# Substitutions at a nanobody's interface with an SRPBCC protein

The target is an SRPBCC family protein from Actinomycetes: MGTLNEDWPVAELDAVRRLRVVARTTAAAAYAEHVVPAPFDRVWGLASDLEEQLPRLITDISAFTVTSVRGDRLEARARSPLGMRARFDVVLRPGWCLMQSRFVLGGMAAVPEGDGTRFAFFGALRIPGVRWLDRALHPLVDPLGAKALKRLTDQLDLP

The starting nanobody, numbered sequentially along its chain: QVQLQESGGGLVQAGGSLRLSCTTSGRTSSLKFLSWFRQAPGEEREFVGAIRLSNDRTYYADSVKGRFTISRDNAKNTFYLQMNSLKTEDTAVYYCAAAEGFYPLFNSEFVDYWGQGTQVTVSS

Co-folded model of the target and the binder:
Amino acid sequence: MGTLNEDWPVAELDAVRRLRVVARTTAAAAYAEHVVPAPFDRVWGLASDLEEQLPRLITDISAFTVTSVRGDRLEARARSPLGMRARFDVVLRPGWCLMQSRFVLGGMAAVPEGDGTRFAFFGALRIPGVRWLDRALHPLVDPLGAKALKRLTDQLDLP
Amino acid sequence: QVQLQESGGGLVQAGGSLRLSCTTSGRTSSLKFLSWFRQAPGEEREFVGAIRLSNDRTYYADSVKGRFTISRDNAKNTFYLQMNSLKTEDTAVYYCAAAEGFYPLFNSEFVDYWGQGTQVTVSS
């Protein structure tokens, strides 16, 4: 068994595989992926318009407002139908979006695949001190990712 | 094909004001955002601000927020960058830009259409 050195190669993962790893290493995570029958630019162009699309994709977001922009990093404020408000830090690049607030971690990823696009959606609750509940929470949150993917697919068919 | 033409650049003293204009023409119906970028000598092109065409919502880089204002006049197919309280750090070539998607307006690598640029020089 050798020791790691500072030049050890970093494994190159496509964006969807990176998001899948994030989801698998995150407690209480919902994850879903699907091959959408539309080109990458169309799928990502729609999904990455966060102010317009997050309220349509996620039932727990009623409004999403970008408040600061610096390169590929954004600050935003979200409101839920239940009256909760949250500040998000966002990274948004072609095919990659990761966002987090005090209580929520979320993300999207996409890569071209054949004539379509492999799109993944990820969400998790950041509940301090309750990691021991993770196994009980997985069945409750897993369907949320699939719902977001279905809504994205439905919007692409509308045009 | 979208065409963009900037005007209104020039020399101004620090603390002064300047208004840039960008006239749009061509197939503009697919555009979602109009934006301004700038590039100082030896630096990368940086985002300044944008306007969403569907509802006129504006976005600004932190470095210009409160000093710069974006507006537009749909009758003239023109949008503006009003620059107040100018600083020597604002010296750059200013480009108007247009995008069909959300993420290109923040990152110059993904802008769909560029203007030719107009020089703004702020002297001390």
């Amino acid at each position: 068994m050798g020791t790691l050195n500072e030049d050890w190669p970093v494994a190159e993962l496509d964006a969807v595989r990176r998001l899948r790893v994030v989801a698998r290493t995150t407690a209480a995570a919902a994850y879903a992926e699907h091959v959408v029958p539309a080109p990458f630019d169309r799928v990502w162009g729609l999904a990455s318009d966060l102010e317009e699309q997050l309220p349509r994709l996620i039932t727990d977001i009623s409004a999403f407002t970008v408040t600061s922009v610096r390169g590929d990093r954004l600050e935003a404020r979200a409101r839920s139908p239940l009256g909760m408000r949250a500040r998000f830090d966002v990274v948004l690049r072609p095919g990659w979006c990761l966002m987090q607030s005090r209580f929520v971690l979320g993300g999207m990823a996409a890569v071209p695949e054949g004539d379509g696009t492999r799109f993944a959606f990820f969400g998790a609750l950041r509940i301090p001190g309750v990691r021991w509940l993770d196994r009980a929470l997985h069945p409750l949150v897993d369907p949320l990712g699939a719902k977001a993917l279905k809504r994205l697919t439905d919007q692409l068919d509308l045009p | 094909q979208v065409q963009l033409q900037e005007s209104g650049g020039g020399l101004v003293q620090a603390g002064g004001s300047l208004r840039l204009s960008c006239t749009t023409s061509g197939r503009t119906s697919s555009l979602k955002f109009l934006s301004w970028f700038r590039q100082a000598p030896g630096e990368e092109r940086e985002f300044v601000g944008a306007i969403r065409l569907s509802n006129d919502r504006t976005y600004y880089a932190d470095s210009v927020k409160g000093r710069f204002t974006i507006s537009r006049d749909n009758a003239k197919n023109t949008f503006y960058l009003q620059m107040n309280s100018l600083k020597t750090e604002d010296t750059a070539v200013y480009y108007c830009a247009a995008a069909e998607g959300f993420y290109p307006l923040f990152n110059s690598e993904f802008v769909d259409y560029w203007g030719q640029g107009t020089q703004v020089t702020v002297s001390s």

All structures and binding effects described here are computed predictions, and none has been measured in a laboratory.

## The CDR2 and CDR3 loops

Problem: Nanobody Arg52 forms salt bridges with target Asp49, Glu51 and Glu52, while nanobody Phe106 rests on target Val69 and Leu74. What does p.Arg52His + p.Phe106Met do?

Solution: Predicted binding is far weaker, so the starting design remains the incumbent. The candidate cannot be placed reliably on the target. Mostly neutral histidine probably suits the acidic patch poorly, and methionine lacks the flat ring, but either substitution could be responsible.

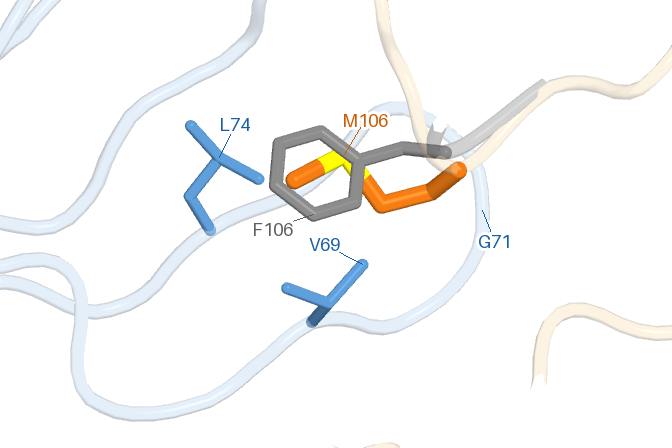
The p.Phe106Met site, with the old side chain gray, the new one orange, and target Val69, Gly71 and Leu74 blue. Here and below, any dashes link polar atoms that lie close in one sampled model; only those that persist from model to model count as bonds in the text.

Problem: Neither Leu53 nor Val111 of the nanobody touches the target consistently. How does p.Leu53Trp + p.Val111Tyr fare?

Solution: It underperforms in silico, and its binding mode is uncertain. No known contact explains this, though the larger rings might disturb the loops.

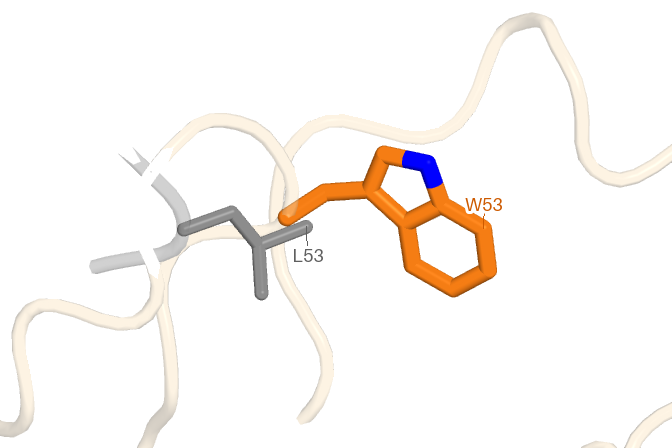
The p.Leu53Trp site, with no target residue near enough to draw.

Problem: Nanobody Tyr103 lies against target Trp44, Ser48, Leu92 and Pro94; nanobody Pro104 has no regular partner. What follows from p.Tyr103Trp + p.Pro104Asn?

Solution: Predicted affinity rises sharply, and this candidate becomes the incumbent. Tryptophan covers the same patch, and asparagine makes no lasting contact. Elsewhere, nanobody Asp62 gains a hydrogen bond to the target's Val69 backbone, while nanobody Arg52 loses its bridge to target Glu51. The larger ring may bury more surface, or removing proline may let the loop settle; the pair cannot tell us which.

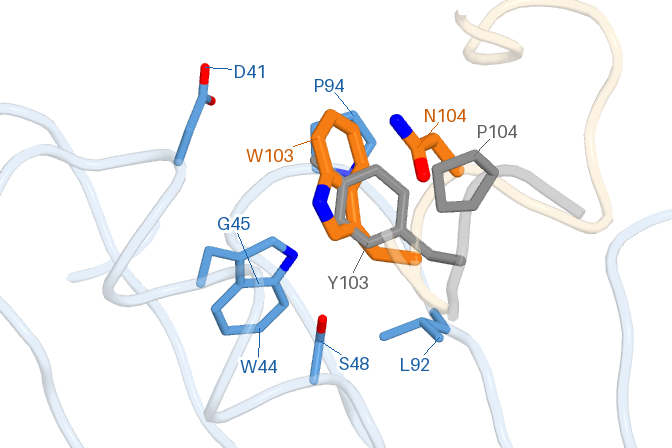
The p.Tyr103Trp + p.Pro104Asn sites near target Trp44, Ser48, Leu92 and Pro94.

## CDR2's polar contacts and nanobody Phe102

Problem: Nanobody Arg52 now pairs with target Asp49 and leans on target Glu52. Nanobody Phe102 sits against target Ser48, Asp49, Leu50 and Leu92. What should we expect of p.Arg52Glu + p.Phe102Trp?

Solution: The candidate scores far below the incumbent, with no dependable placement. Glutamate facing acidic residues suggests repulsion, although tryptophan's bulk may contribute.

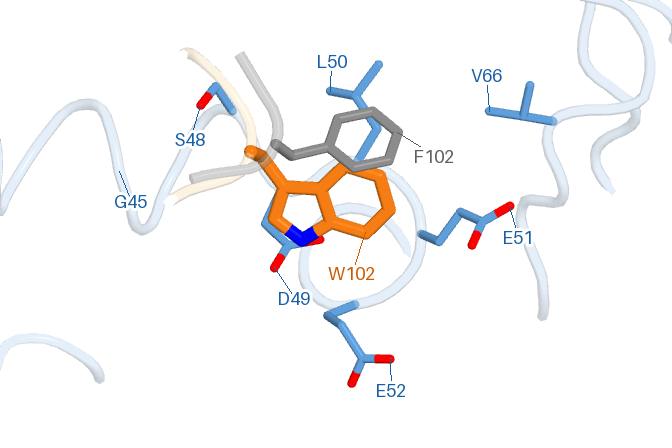
The p.Phe102Trp substitution, overlaid on the earlier pose, near target Ser48, Asp49 and Leu50.

Problem: Nanobody Arg57 forms a salt bridge with target Glu51 and a hydrogen bond with the target's Val66 backbone. What if it changes along with the ring over target Ser48 and Leu92, in p.Arg57His + p.Phe102Ile?

Solution: Predicted affinity falls steeply, and no clear arrangement emerges. Giving up both a positive charge and an aromatic face plausibly loosens both loops' hold.

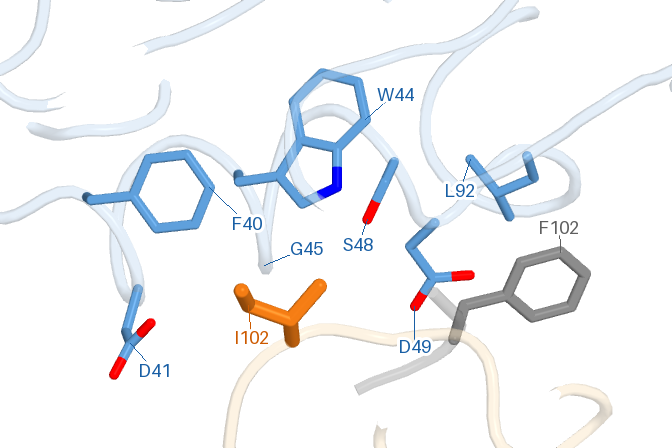
The p.Phe102Ile substitution, overlaid on the earlier pose, near target Trp44, Ser48 and Leu92.

Problem: Nanobody Tyr59 hydrogen-bonds to target Glu51 and lies against it and target Val66. With the arginine facing target Asp49 also replaced, where does p.Arg52Ser + p.Tyr59Asp land?

Solution: It scores far below the incumbent, and its position on the target is unresolved. Removing a cation and adding an anion probably mismatches CDR2 with this acidic surface, and both new side chains are much shorter.

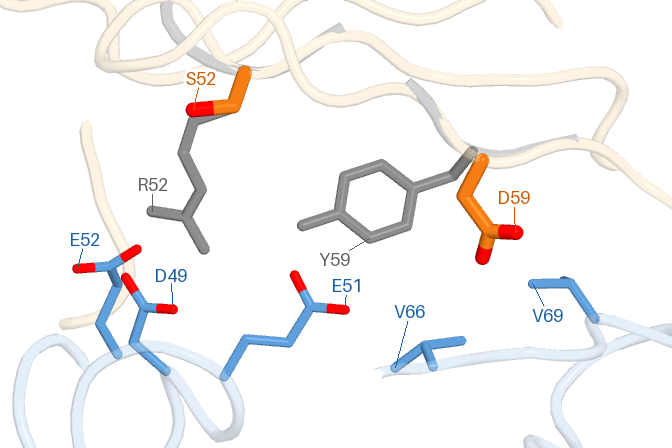
The p.Arg52Ser + p.Tyr59Asp pair, overlaid on the earlier pose, near target Asp49, Glu51 and Glu52.

## CDR3 and target Pro94

Problem: Nanobody Phe110 rests on target Pro94, and nanobody Phe102 still covers target Ser48, Asp49, Leu50 and Leu92. What comes of p.Phe102Trp + p.Phe110Lys?

Solution: The pair is predicted to be strongly deleterious. Tryptophan hydrogen-bonds to the target's Ser48 backbone and trades target Leu50 for Val66, while lysine finds no stable partner. Nanobody Arg52 stops leaning on target Glu52, and nanobody Asp62 loses its recently gained bond to target Val69. These losses may outweigh the new hydrogen bond.

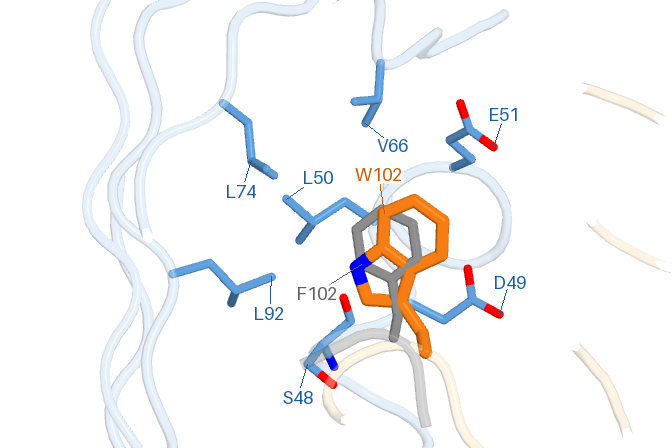
The p.Phe102Trp site among target Ser48, Asp49, Val66 and Leu92.

Problem: Nanobody Glu109 only grazes target Arg93, next to the ring on target Pro94. How does p.Glu109Leu + p.Phe110Lys compare?

Solution: Predicted binding is weaker. Leucine makes no persistent contact, though lysine does reach target Pro94 here. A flexible cation may be a poor stand-in for a ring beside target Arg93, especially with the neighboring negative charge gone.

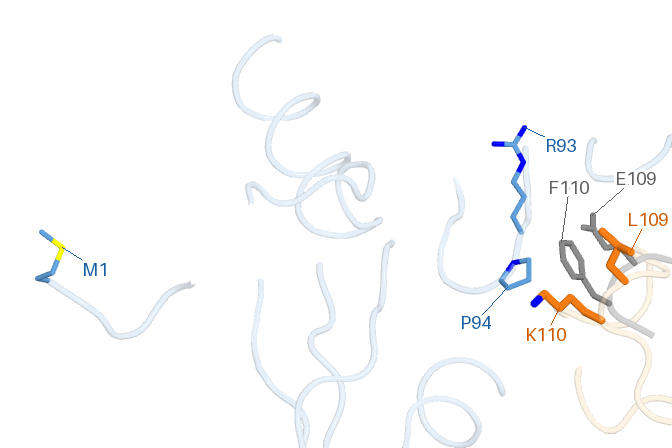
The p.Glu109Leu + p.Phe110Lys sites beside target Arg93 and Pro94.

## Around target Glu51

Problem: Recall that nanobody Arg57 engages target Glu51 and the target's Val66 backbone. What does p.Arg57His do alone?

Solution: Predicted affinity falls. Histidine keeps the backbone bond and touches target Thr65, but the salt bridge disappears. Nanobody Arg52 picks up target Glu51, while nanobody Asp62 loses a hydrogen bond to the target's Val69 backbone. Arginine's charge and reach at position 57 appear to matter even when another residue takes over its partner.

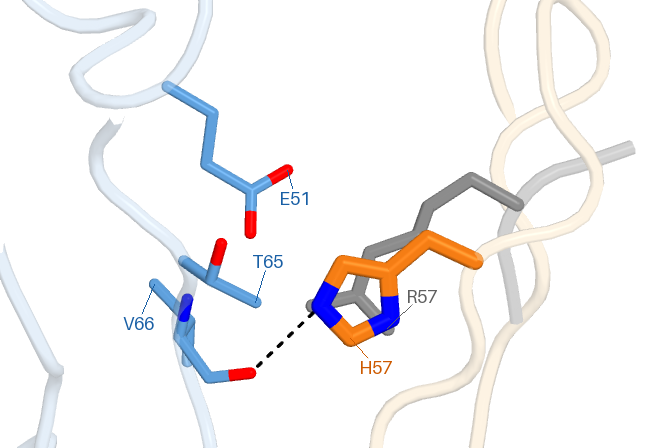
The p.Arg57His site with target Glu51, Thr65 and Val66.

Problem: Nanobody Arg57 and Tyr59 both contact target Glu51 and Val66. What about p.Arg57Glu + p.Tyr59Leu?

Solution: This candidate underperforms badly in silico and yields no trustworthy pose. Glutamate likely repels target Glu51, and leucine has no hydroxyl to offer it.

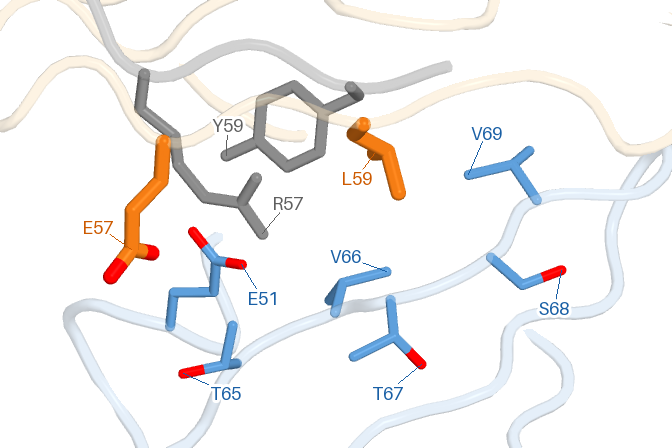
The p.Arg57Glu + p.Tyr59Leu sites near target Glu51, Thr65 and Val66.

## CDR3 along the target's helical surface

Problem: Nanobody Gly101 has no sustained contact with the target. What does adding a methyl group, p.Gly101Ala, do?

Solution: Predicted binding is stronger, and the substitution joins the incumbent. Alanine just brushes target Gly45. So light a touch may not explain the gain; alanine could also steady the loop by restricting its backbone.

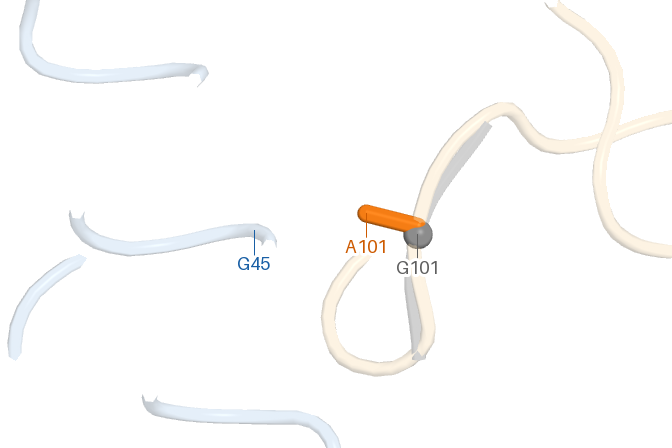
The p.Gly101Ala site opposite target Gly45.

Problem: Nanobody Phe102 keeps its patch around target Ser48 and Leu92, and nanobody Phe110 its contact with target Pro94. What happens with p.Phe102Val + p.Phe110Glu?

Solution: Predicted affinity drops a long way, leaving the complex poorly defined. Small valine and charged glutamate probably cannot replace the broad nonpolar faces of the rings.

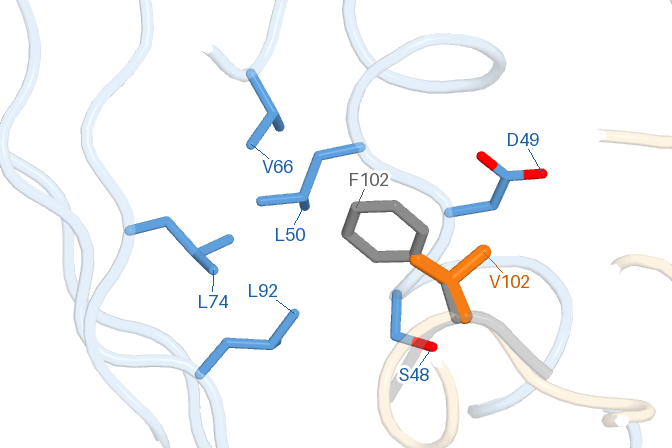
The p.Phe102Val site with target Ser48, Asp49, Leu50 and Leu92.

Problem: Suppose only the ring against target Ser48, Asp49, Leu50 and Leu92 changes. How does p.Phe102Ile perform?

Solution: It is predicted to be severely deleterious. Of those partners, isoleucine retains only target Asp49. Hydrophobicity alone seems insufficient, since a shorter, branched side chain does not span the patch.

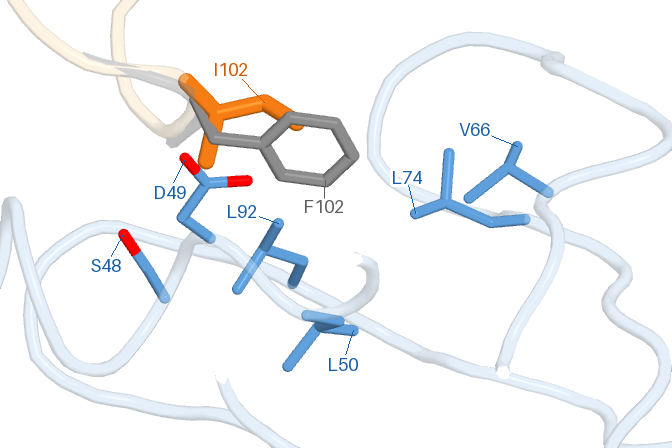
The p.Phe102Ile site with target Ser48, Asp49, Leu50 and Leu92.

Problem: Nanobody Glu100 lacks a consistent target partner, while nanobody Trp103 covers target Trp44, Ser48, Leu92 and Pro94. Where does p.Glu100Arg + p.Trp103Tyr take us?

Solution: The candidate outperforms the incumbent in silico and replaces it. Tyrosine keeps those contacts and adds target Gly45, and nanobody Phe110 now also meets target Arg93. Arginine has no fixed partner but may complement the acidic surface from a distance. Neither substitution is isolated, though tryptophan is evidently dispensable, which hints that replacing nanobody Pro104 mattered earlier.

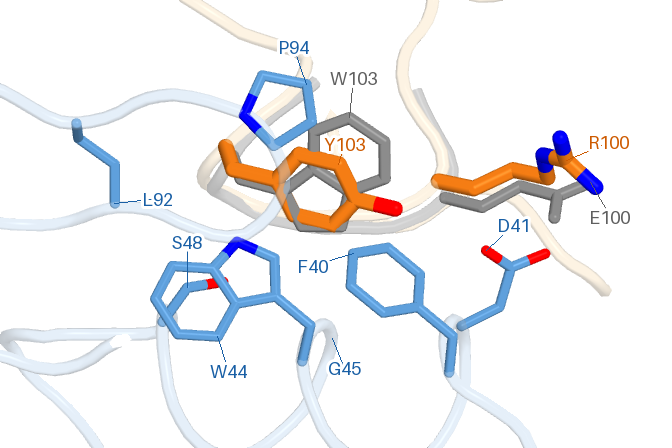
The p.Glu100Arg + p.Trp103Tyr sites near target Asp41, Trp44, Gly45 and Pro94.

Problem: Nanobody Ala101 skims target Gly45, and nanobody Phe110 lies on target Arg93 and Pro94. What is the effect of p.Ala101Ser + p.Phe110Pro?

Solution: The candidate scores below the incumbent. Serine keeps the faint contact, whereas proline holds neither of the ring's partners. Lost packing is a likely cause, although serine's polarity or proline's rigidity could contribute.

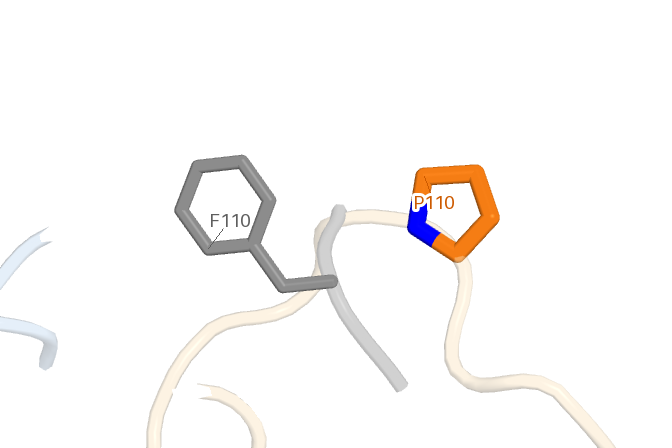
The p.Phe110Pro site, with the earlier nanobody overlaid on the new pose and no target residue near enough to draw.

## The whole interface

The best design carries p.Glu100Arg + p.Gly101Ala + p.Pro104Asn, with tyrosine restored at position 103. Its interface is modelled with confidence, and its predicted binding is far stronger than the starting design's.

Its sequence: QVQLQESGGGLVQAGGSLRLSCTTSGRTSSLKFLSWFRQAPGEEREFVGAIRLSNDRTYYADSVKGRFTISRDNAKNTFYLQMNSLKTEDTAVYYCAAARAFYNLFNSEFVDYWGQGTQVTVSS

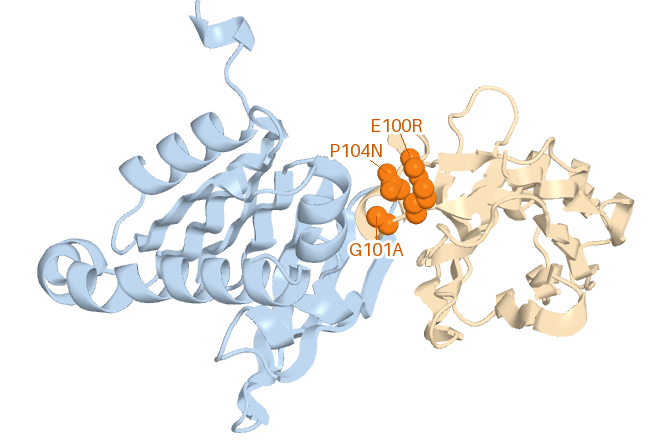
The final complex, with the target pale blue, the nanobody pale orange and side chains that differ from the start as orange spheres.

What does this target want from a binder? In CDR2, the predictions favor long, positive side chains at Arg52 and Arg57 and a hydrogen-bonding ring at Tyr59, facing target Asp49, Glu51 and Glu52. In CDR3, they favor aromatic packing: phenylalanine at 102, tyrosine or tryptophan at 103, and phenylalanines at 106 and 110. Single substitutions support nanobody Arg57, Ala101 and Phe102; the other preferences, including Arg100 and Asn104, rest on paired changes. Nanobody Phe47, Asp62, Lys65 and Asn107 also contact the target but remain untested.

The predictions argue against acidic or shortened side chains at the CDR2 contacts and against trading away the CDR3 rings. They also suggest caution with extra bulk at nanobody positions 53, 102 and 111. They favor keeping the charged and aromatic contacts while tuning the CDR3 residues beside them.